# Designing a minibinder against a HicB family antitoxin

## The starting design and how it sits

The target is a HicB family antitoxin from a type II toxin-antitoxin system in Planctomycetota; the sequence used here may be one domain of it. HicB proteins are known for neutralizing their partner toxin, HicA. The binder is a helical minibinder of 94 residues. Structures and binding changes alike come from a structure prediction model's own judgement of each interface; none of them is measured.

Target sequence: MRRYGVVLEPTRTGFSAYVPDLPGCVSAGKTRRQTLSLIKGAIRFHIEGMEKDGTPVPEPTSICETVEV

Starting binder sequence: MSELEKETLKVLEEIRSIVKKLKNGDKSESEKELIERLAELLILLIELMKQGGSRYAFQIQVADPKDGAEILAQAILDIMEQTVDKMIEVVKNQ

Backbone model:
């Protein structure tokens, strides 16, 4: 089981999400919960598309850190 | 390239142009009008992806195309530019 990092961006009317290790994999929804549910499906379809194309599937290497400034 | 793929690429290239204008802060065109046009193009892109069977090595997943496109049009521009560049690459290599 792979664990891809997901970045959630609040917008004026909802949320968008993207996957740093999978460029082009995005979702959007009215709630945080809905948007995260959608990105899980997007990741599966994105990986299927890469496998169909014969492109190596990237390992999940991105790490989100916080720092005090 | 199929007619569907040609149409998808045309839409993606227009989206990329708008994202670049928004990112560069080009004041010669209204930001509001650009965001509205971007949302319209995203609705069309989502519909084209449904027709194409949606098994690309890129994905846009939304519950409702209109609401999803509006939300995405307001997303961080660097991420949108990267996403559109990847989508163009994928469609061209089909």
């Amino acid at each position: 089981m792979r664990r891809y990092g997901v970045v959630l961006e609040p917008t004026r009317t909802g949320f968008s999400a993207y996957v740093p290790d999978l460029p082009g994999c995005v979702s959007a929804g009215k709630t945080r919960r809905q948007t995260l549910s959608l990105i899980k499906g997007a990741i599966r379809f994105h990986i299927e598309g890469m496998e169909k194309d014969g492109t190596p599937v990237p390992e999940p290497t991105s790490i989100c850190e916080t720092v005090e400034v | 390239m199929s007619e569907l793929e040609k149409e998808t690429l045309k839409v993606l290239e227009e989206i990329r142009s708008i994202v670049k204008k928004l990112k560069n802060g080009d004041k010669s065109e209204s930001e509001k009008e650009l965001i509205e046009r971007l949302a319209e193009l995203l609705i069309l892109l989502i519909e084209l992806m449904k027709q194409g069977g949606s098994r690309y090595a890129f994905q846009i997943q939304v519950a409702d195309p209109k609401d999803g496109a509006e939300i995405l049009a307001q997303a961080i521009l660097d991420i949108m530019e990267q996403t559109v560049d990847k989508m163009i690459e994928v469609v061209k290599n089909q």

In the modelled complex, a loop of the binder lies along a strand of the target. Binder residues Gln59 and Gln61 pair backbone to backbone with the target's Gly24, Val26 and Ala28, while Ile60 between them rests on Val26. Phe58 lies on Gly24, and Arg55 forms a salt bridge with the target's Glu48.

Helix 3 of the binder supplies the greasy center. Its Ile71 covers a patch from Thr11 to Ser16 plus Ala28 and Gly29, Leu72 adds to the contact with Ala28, and Asp67 forms a salt bridge with the target's Lys30. Beyond it, Ile76 meets Glu9, and helix 4 brings Ile79 to Tyr18, Thr83 to Gly24 and Lys86 to Pro23.

## The Tyr18 contact and the pairing loop

The variant V62T + E70D + I79M touches three places on the binder. Val62, in the loop, makes slight contact with the target's Ala28 and Leu38. Glu70, in helix 3, has no steady partner, and Ile79, in helix 4, lies against Tyr18. The variant is predicted to bind worse than the starting design, which stays the parent sequence. The new side chains have no reliable modelled position, so their contacts can't be compared. Thr62 does put a polar group beside nonpolar neighbors, which may cost something, but the edits can't be separated.

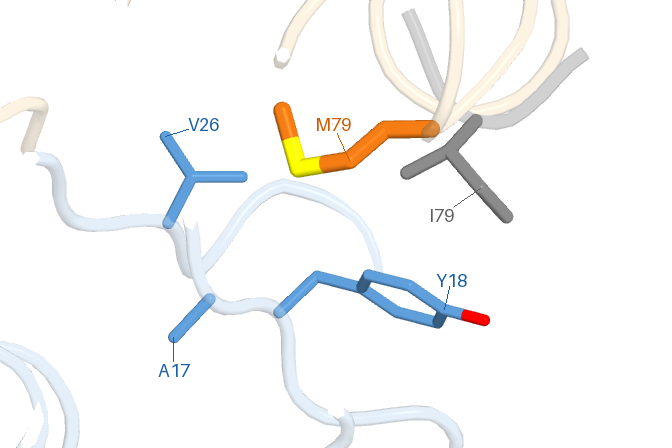
Close-up of I79M laid onto the earlier design's pose, with the old side chain gray, the new one orange and the target's Ala17, Tyr18 and Val26 blue. Dashes in these pictures mark polar contacts in a single prediction; the text goes by what most predictions agree on, which may be fewer bonds.

The next variant is R37K + Q59Y + I76N. Arg37, in helix 2, has no steady target contact. Gln59 pairs with the backbone of Gly24 and Val26 and lies against Ala42, Phe45 and His46. Ile76 packs against Glu9 and bonds to it through its own backbone. This variant ranks far higher than the starting design and becomes the parent sequence. Tyr59 now lies on the target's Gly24 and His46 and keeps its backbone pairing with Val26, while Asn76 hydrogen-bonds to Glu9. Phe58 shifts from Gly24 to Phe45. A likely contribution is the aromatic surface Tyr59 offers His46, though Asn76 could matter as much.

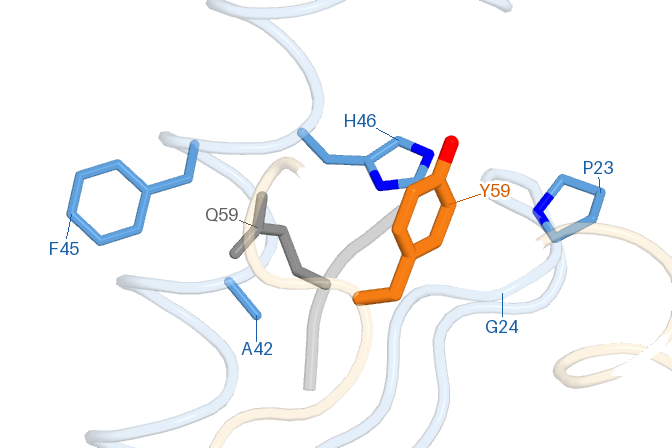
Close-up of Q59Y beside the target's Pro23, Gly24, Ala42, Phe45 and His46.

## Phe45, Lys30 and the Thr11 edge

F58W + I71L + K86L changes three contact residues. Phe58 packs against the target's Phe45. Ile71 covers Thr11, Thr13, Gly14, Phe15, Ala28, Gly29 and Lys30, and Lys86 grazes Pro23. The variant is predicted to bind far worse, and the parent sequence is kept. None of the three new side chains is placed with confidence. Trp58 is larger than the Phe it replaces and may not fit, but Leu71 and Leu86 are equally open to blame.

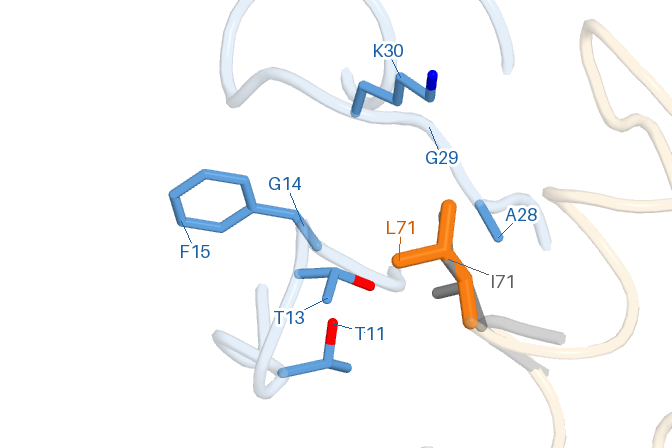
Close-up of I71L beside the target's Thr11, Thr13, Gly14, Phe15, Ala28, Gly29 and Lys30.

In F58Y + D67F + Q74E, the same Phe58 is edited along with two helix 3 residues: Asp67, which holds the salt bridge with the target's Lys30, and Gln74, which lightly contacts Thr11 and Arg12. The variant scores far below the parent sequence, which is unchanged. The new contacts can't be read. Phe67 carries no charge to answer Lys30, a plausible part of the loss, though not one this variant isolates.

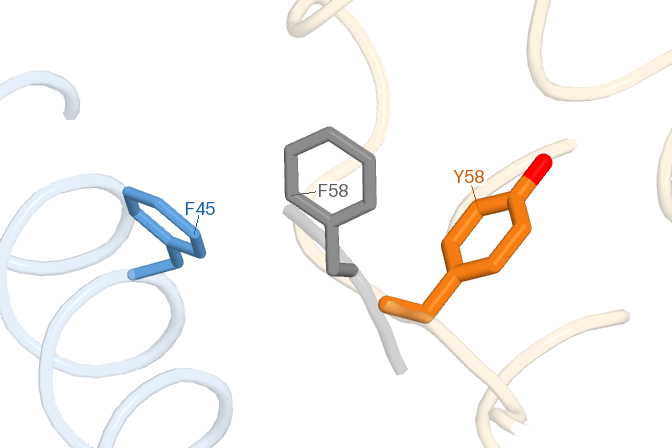
Close-up of F58Y laid onto the earlier design's pose, beside the target's Phe45.

Y59Q + A63I + A75L edits three loop residues. Tyr59 holds Gly24, His46 and the Val26 backbone; Ala63 lightly meets the target's Ala28, Gln34 and Leu38; Ala75 does the same with Thr11 and Ser16. This combination is predicted to destabilize the complex severely, so the parent sequence stands. No new contact is dependable. The result fits a useful role for the Tyr59 ring, but Ile63 and Leu75 also add bulk at close quarters.

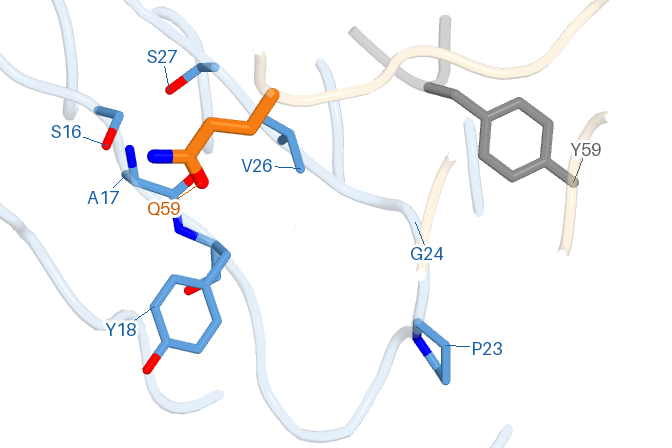
Close-up of Y59Q laid onto the earlier design's pose, beside the target's Ser16, Ala17, Tyr18, Pro23, Gly24, Val26 and Ser27.

## Position 58 beside the target's helix

F58N is a single edit, at the loop residue whose aromatic ring packs on the target's Phe45. It is predicted to bind better, and F58N joins the parent sequence. The side chain of Asn58 hydrogen-bonds to the backbone of Phe45, its own backbone bonds to His46, and it still packs against both residues. The likely reason is polarity: Asn can form a side-chain hydrogen bond that Phe can't.

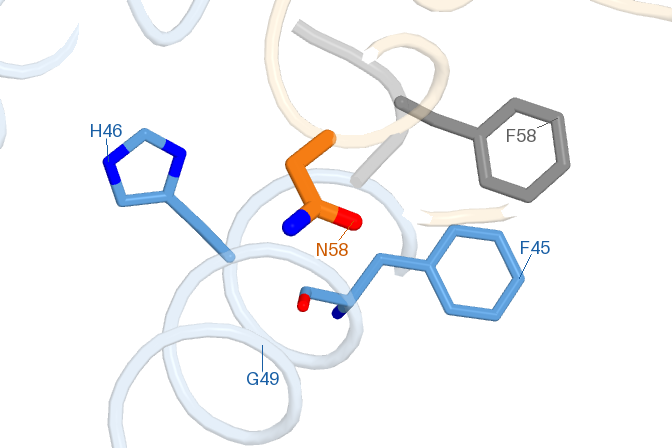
Close-up of F58N beside the target's Phe45, His46 and Gly49.

N58Y + Q61N + A75S returns to this loop. Asn58 has the bonds just described; Gln61 pairs with the backbone of Val26 and Ala28 and packs on Ala42 and Phe45; Ala75 lightly touches Thr11 and Ser16. The variant ranks lower than the parent sequence, which is retained. Tyr58 keeps only its packing on Phe45. Asn61 preserves the backbone pairing and adds a side-chain bond to the backbone of Leu38, and Ser75 remains a light contact. Asn76 also loses its bond to Glu9. The missing hydrogen bonds at position 58 probably hurt, but the other changes came along with them.

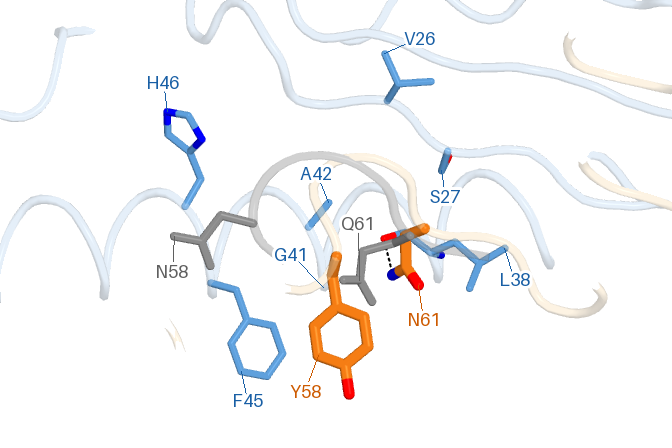
Close-up of Q61N and N58Y beside the target's Val26, Ser27, Leu38, Gly41, Ala42, Phe45 and His46.

## Helix 3 and the Pro23 side

D67R + I71P + N76T edits the salt bridge to the target's Lys30, the broad nonpolar contact of Ile71, and the residue that hydrogen-bonds to Glu9. It is predicted to bind far worse, leaving the parent sequence as it was. The model gives no trustworthy placement for the new side chains. Arg67 would set a positive charge near the positive Lys30, a likely penalty among several possible ones.

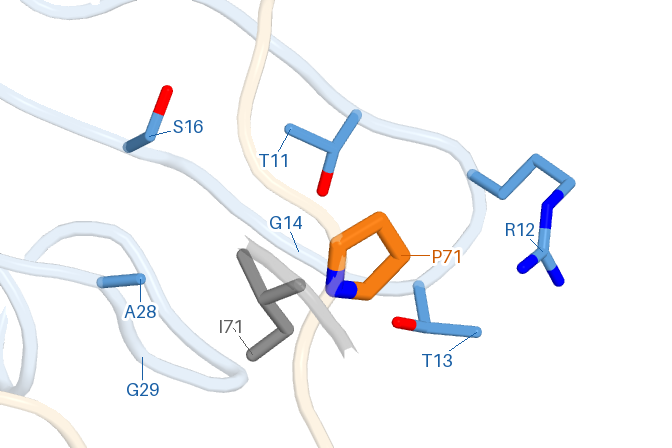
Close-up of I71P beside the target's Thr11, Arg12, Thr13, Gly14, Ser16, Ala28 and Gly29.

K86Y, on its own, edits the helix 4 residue that packs against the target's Pro23. The variant scores below the parent sequence and isn't carried forward. Yet Tyr86 reaches Pro23, Gly24 and His46, more of the target than Lys86 did, while Gln61 lets go of Phe45. The contacts don't clearly account for the drop; extra aromatic surface is evidently not enough here by the model's reckoning.

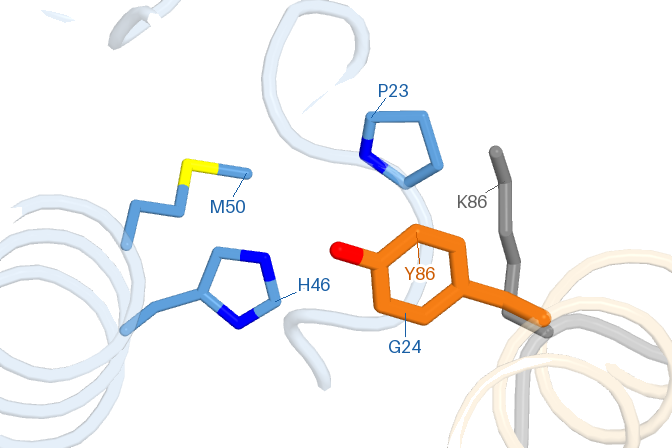
Close-up of K86Y beside the target's Pro23, Gly24, His46 and Met50.

Y59H + L72A + K86R combines three contact residues: Tyr59 on Gly24 and His46, Leu72 on Ala28, and Lys86 on Pro23. The complex is predicted to be strongly destabilized, and the parent sequence holds. The new contacts are too uncertain to describe. Ala72 is smaller than Leu and probably covers less of the target's Ala28, but His59 and Arg86 may share the blame.

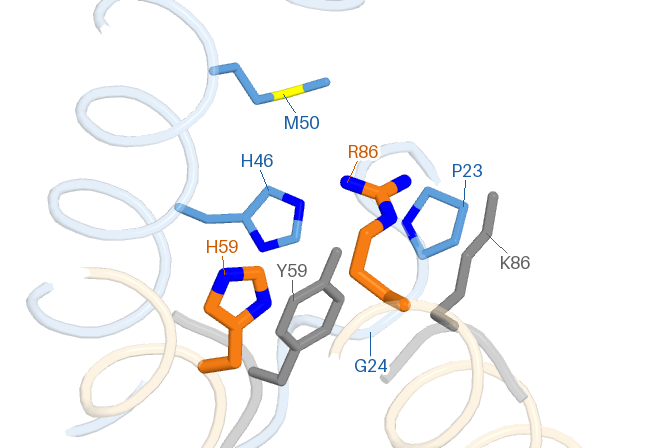
Close-up of Y59H and K86R beside the target's Pro23, Gly24, His46 and Met50.

## Helix 3 and its flanks

G52K + A75S + M80L lies mostly away from the target. Gly52, in helix 2, and Met80, in helix 4, have no steady contact with it, and Ala75 only grazes Thr11 and Ser16. The variant is predicted to bind better and becomes the parent sequence. Lys52 and Leu80 still make no steady contact, Ser75 grazes the same two residues, and Ile71 gives up Thr13. Nothing in these contacts explains the gain.

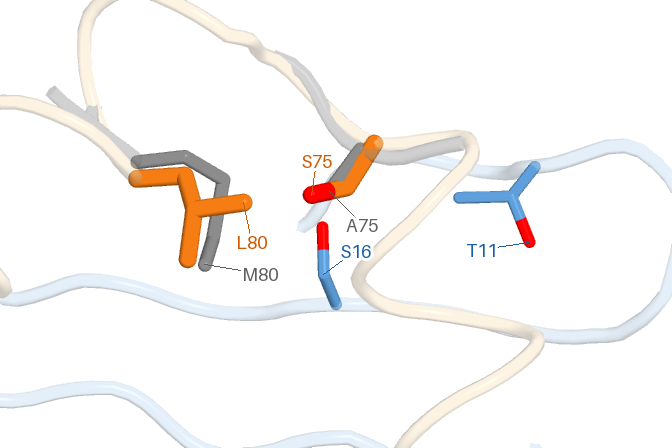
Close-up of A75S and M80L beside the target's Thr11 and Ser16.

G68I + I71S + S75T edits one side of helix 3 and the loop after it. Gly68 lightly touches the target's Ala28; Ile71 packs on Thr11, Gly14, Ala28, Gly29 and Lys30; Ser75 brushes Thr11 and Ser16. The variant ranks far lower, so the parent sequence remains. Its side chains can't be placed reliably. Ser71 is small and polar where a large nonpolar side chain had been, which likely weakens that contact, with Ile68 and Thr75 as further suspects.

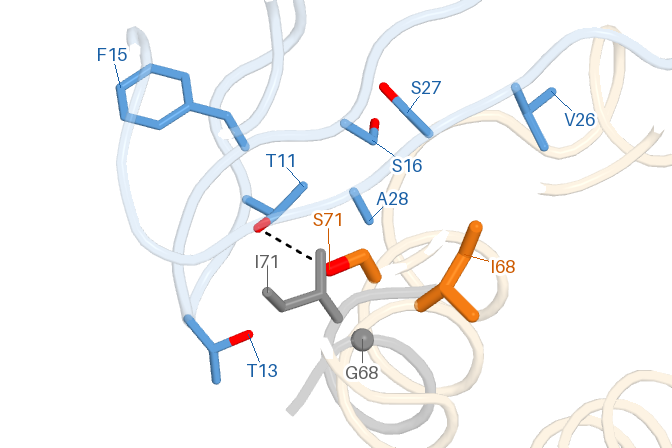
Close-up of I71S and G68I beside the target's Thr11, Thr13, Phe15, Ser16, Val26, Ser27 and Ala28.

I60E + D67F + Q74Y reaches from the pairing loop into helix 3. Ile60 packs on the target's Val26, Asp67 holds Lys30, and Gln74 hydrogen-bonds to Arg12. The prediction is again much worse binding than the parent sequence, which doesn't change. The new contacts stay unresolved. Glu60 would bring a charge to nonpolar Val26, a probable cost, alongside the loss of the negative charge at position 67.

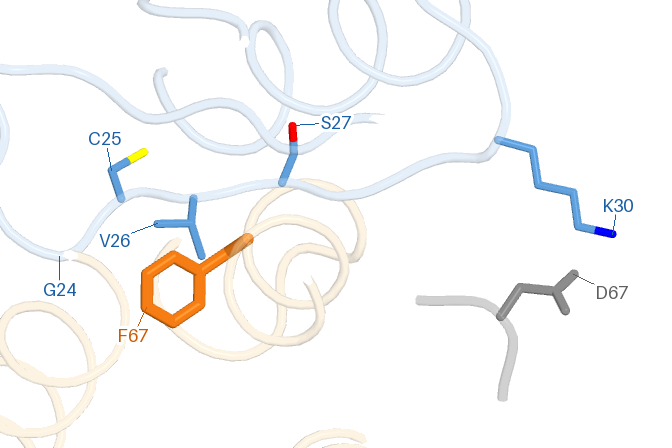
Close-up of D67F laid onto the earlier design's pose, beside the target's Gly24, Cys25, Val26, Ser27 and Lys30.

G68V + Q74N + Q82E edits Gly68 at Ala28, Gln74 at Arg12, and Gln82, a helix 4 residue that packs on Pro23. The variant scores far below the parent sequence and is dropped. No confident contacts replace the old ones. Asn74 is shorter than Gln and may not reach Arg12, but this is only one of three candidates.

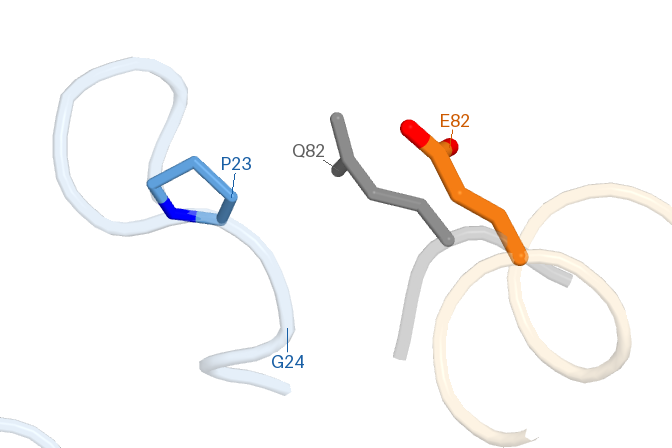
Close-up of Q82E beside the target's Pro23 and Gly24.

## The pairing loop and Pro23 together

Q61N + L77P + K86I edits Gln61, which pairs with Val26 and Ala28 and packs on Leu38, Ala42 and Phe45; Leu77, in helix 4, which has no steady target contact; and Lys86, which grazes Pro23. This variant is predicted to stabilize the complex and becomes the parent sequence. Asn61 keeps the backbone pairing, adds a side-chain bond to the backbone of Val26, and packs on Ser27 and Ala42. Ile86 packs on Pro23, Pro77 still has no steady contact, and Gln74 gains a bond to Thr11. Asn76 loses its side-chain bond to Glu9. Nonpolar Ile86 probably suits Pro23, though the gain belongs to the set.

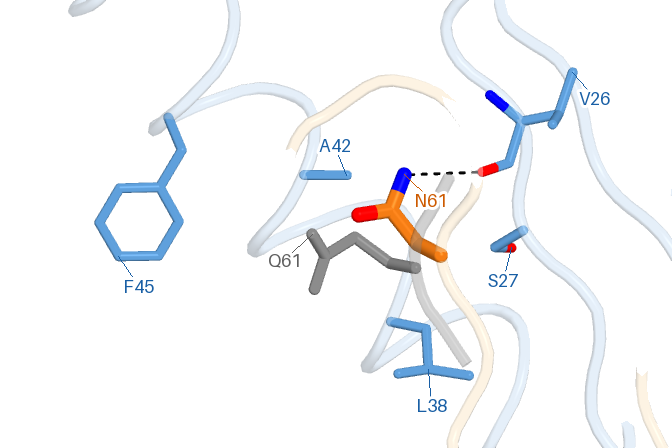
Close-up of Q61N beside the target's Val26, Ser27, Leu38, Ala42 and Phe45.

K37R + N58F + I86K edits Lys37, which has no steady target contact, Asn58, bonded to the backbone of Phe45, and Ile86, on Pro23. It is predicted to bind worse, and the parent sequence stays. Phe58 now packs on Gly24, Lys86 meets Pro23 and Gly24, and Tyr59 loses its packing on Gly24 and His46. Arg55 moves its salt bridge from the target's Asp53 to Glu48. Phe58 can't replace the side-chain hydrogen bond of Asn58, a likely part of the loss.

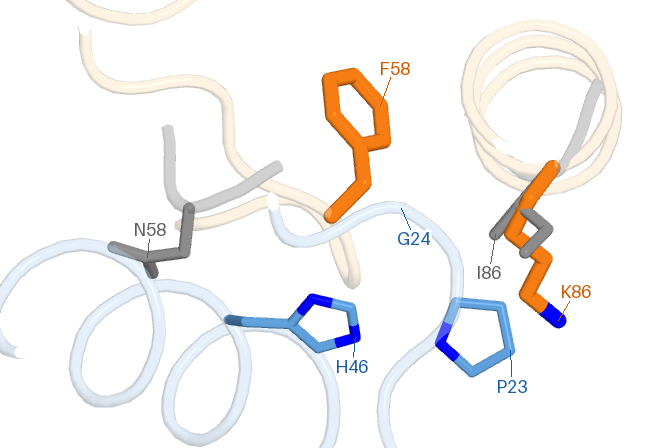
Close-up of N58F and I86K, with the old binder laid onto the new pose, beside the target's Pro23, Gly24 and His46.

## The complete complex

The best design overall is the parent sequence that carries Q61N + L77P + K86I, and it ranks far higher than the starting design.

Final binder sequence: MSELEKETLKVLEEIRSIVKKLKNGDKSESEKELIEKLAELLILLIELMKQKGSRYANYINVADPKDGAEILAQSNPDILEQTVDIMIEVVKNQ

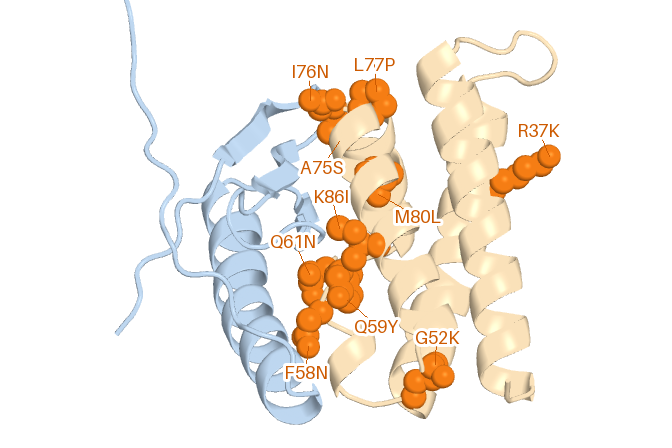
The whole final complex, with the target pale blue, the binder pale orange, and the side chains that differ from the start shown as orange spheres.

## What this target wants from a binder

The predictions favor a loop that pairs with the target's strand at Val26 and Ala28, with side chains chosen for what lies beside it. Position 58 has the clearest lesson: Asn, tested alone, improves on Phe by bonding to the backbone of Phe45, and both later returns to an aromatic residue rank lower. At 59, Tyr is favored over Gln and His, though always in mixed sets. Position 60 favors nonpolar Ile. At 61, both Gln and Asn keep the backbone pairing, and Asn appears in one worse variant and one better one, so the preference is weak.

Helix 3 needs a large nonpolar side chain at 71. Leu, Pro and Ser there all coincide with heavy predicted losses, never in isolation. Leu72 is best kept, as is Asp67 near the target's Lys30, where Phe and Arg both appear in failing sets. Gln74 is also worth keeping near Thr11 and Arg12, and Gly68 is safest left small.

Toward the edges, Asn76 suits Glu9 and Ile79 suits Tyr18, on thinner evidence. At 86, Tyr alone is predicted to be worse than Lys, while Ile belongs to the best set. The things to avoid are an aromatic side chain at 58, added bulk at 68, lost charge at 67, and any trade of Ile71. Some gains, such as the one with G52K + A75S + M80L, have no visible cause at the interface, so contacts alone are an incomplete guide.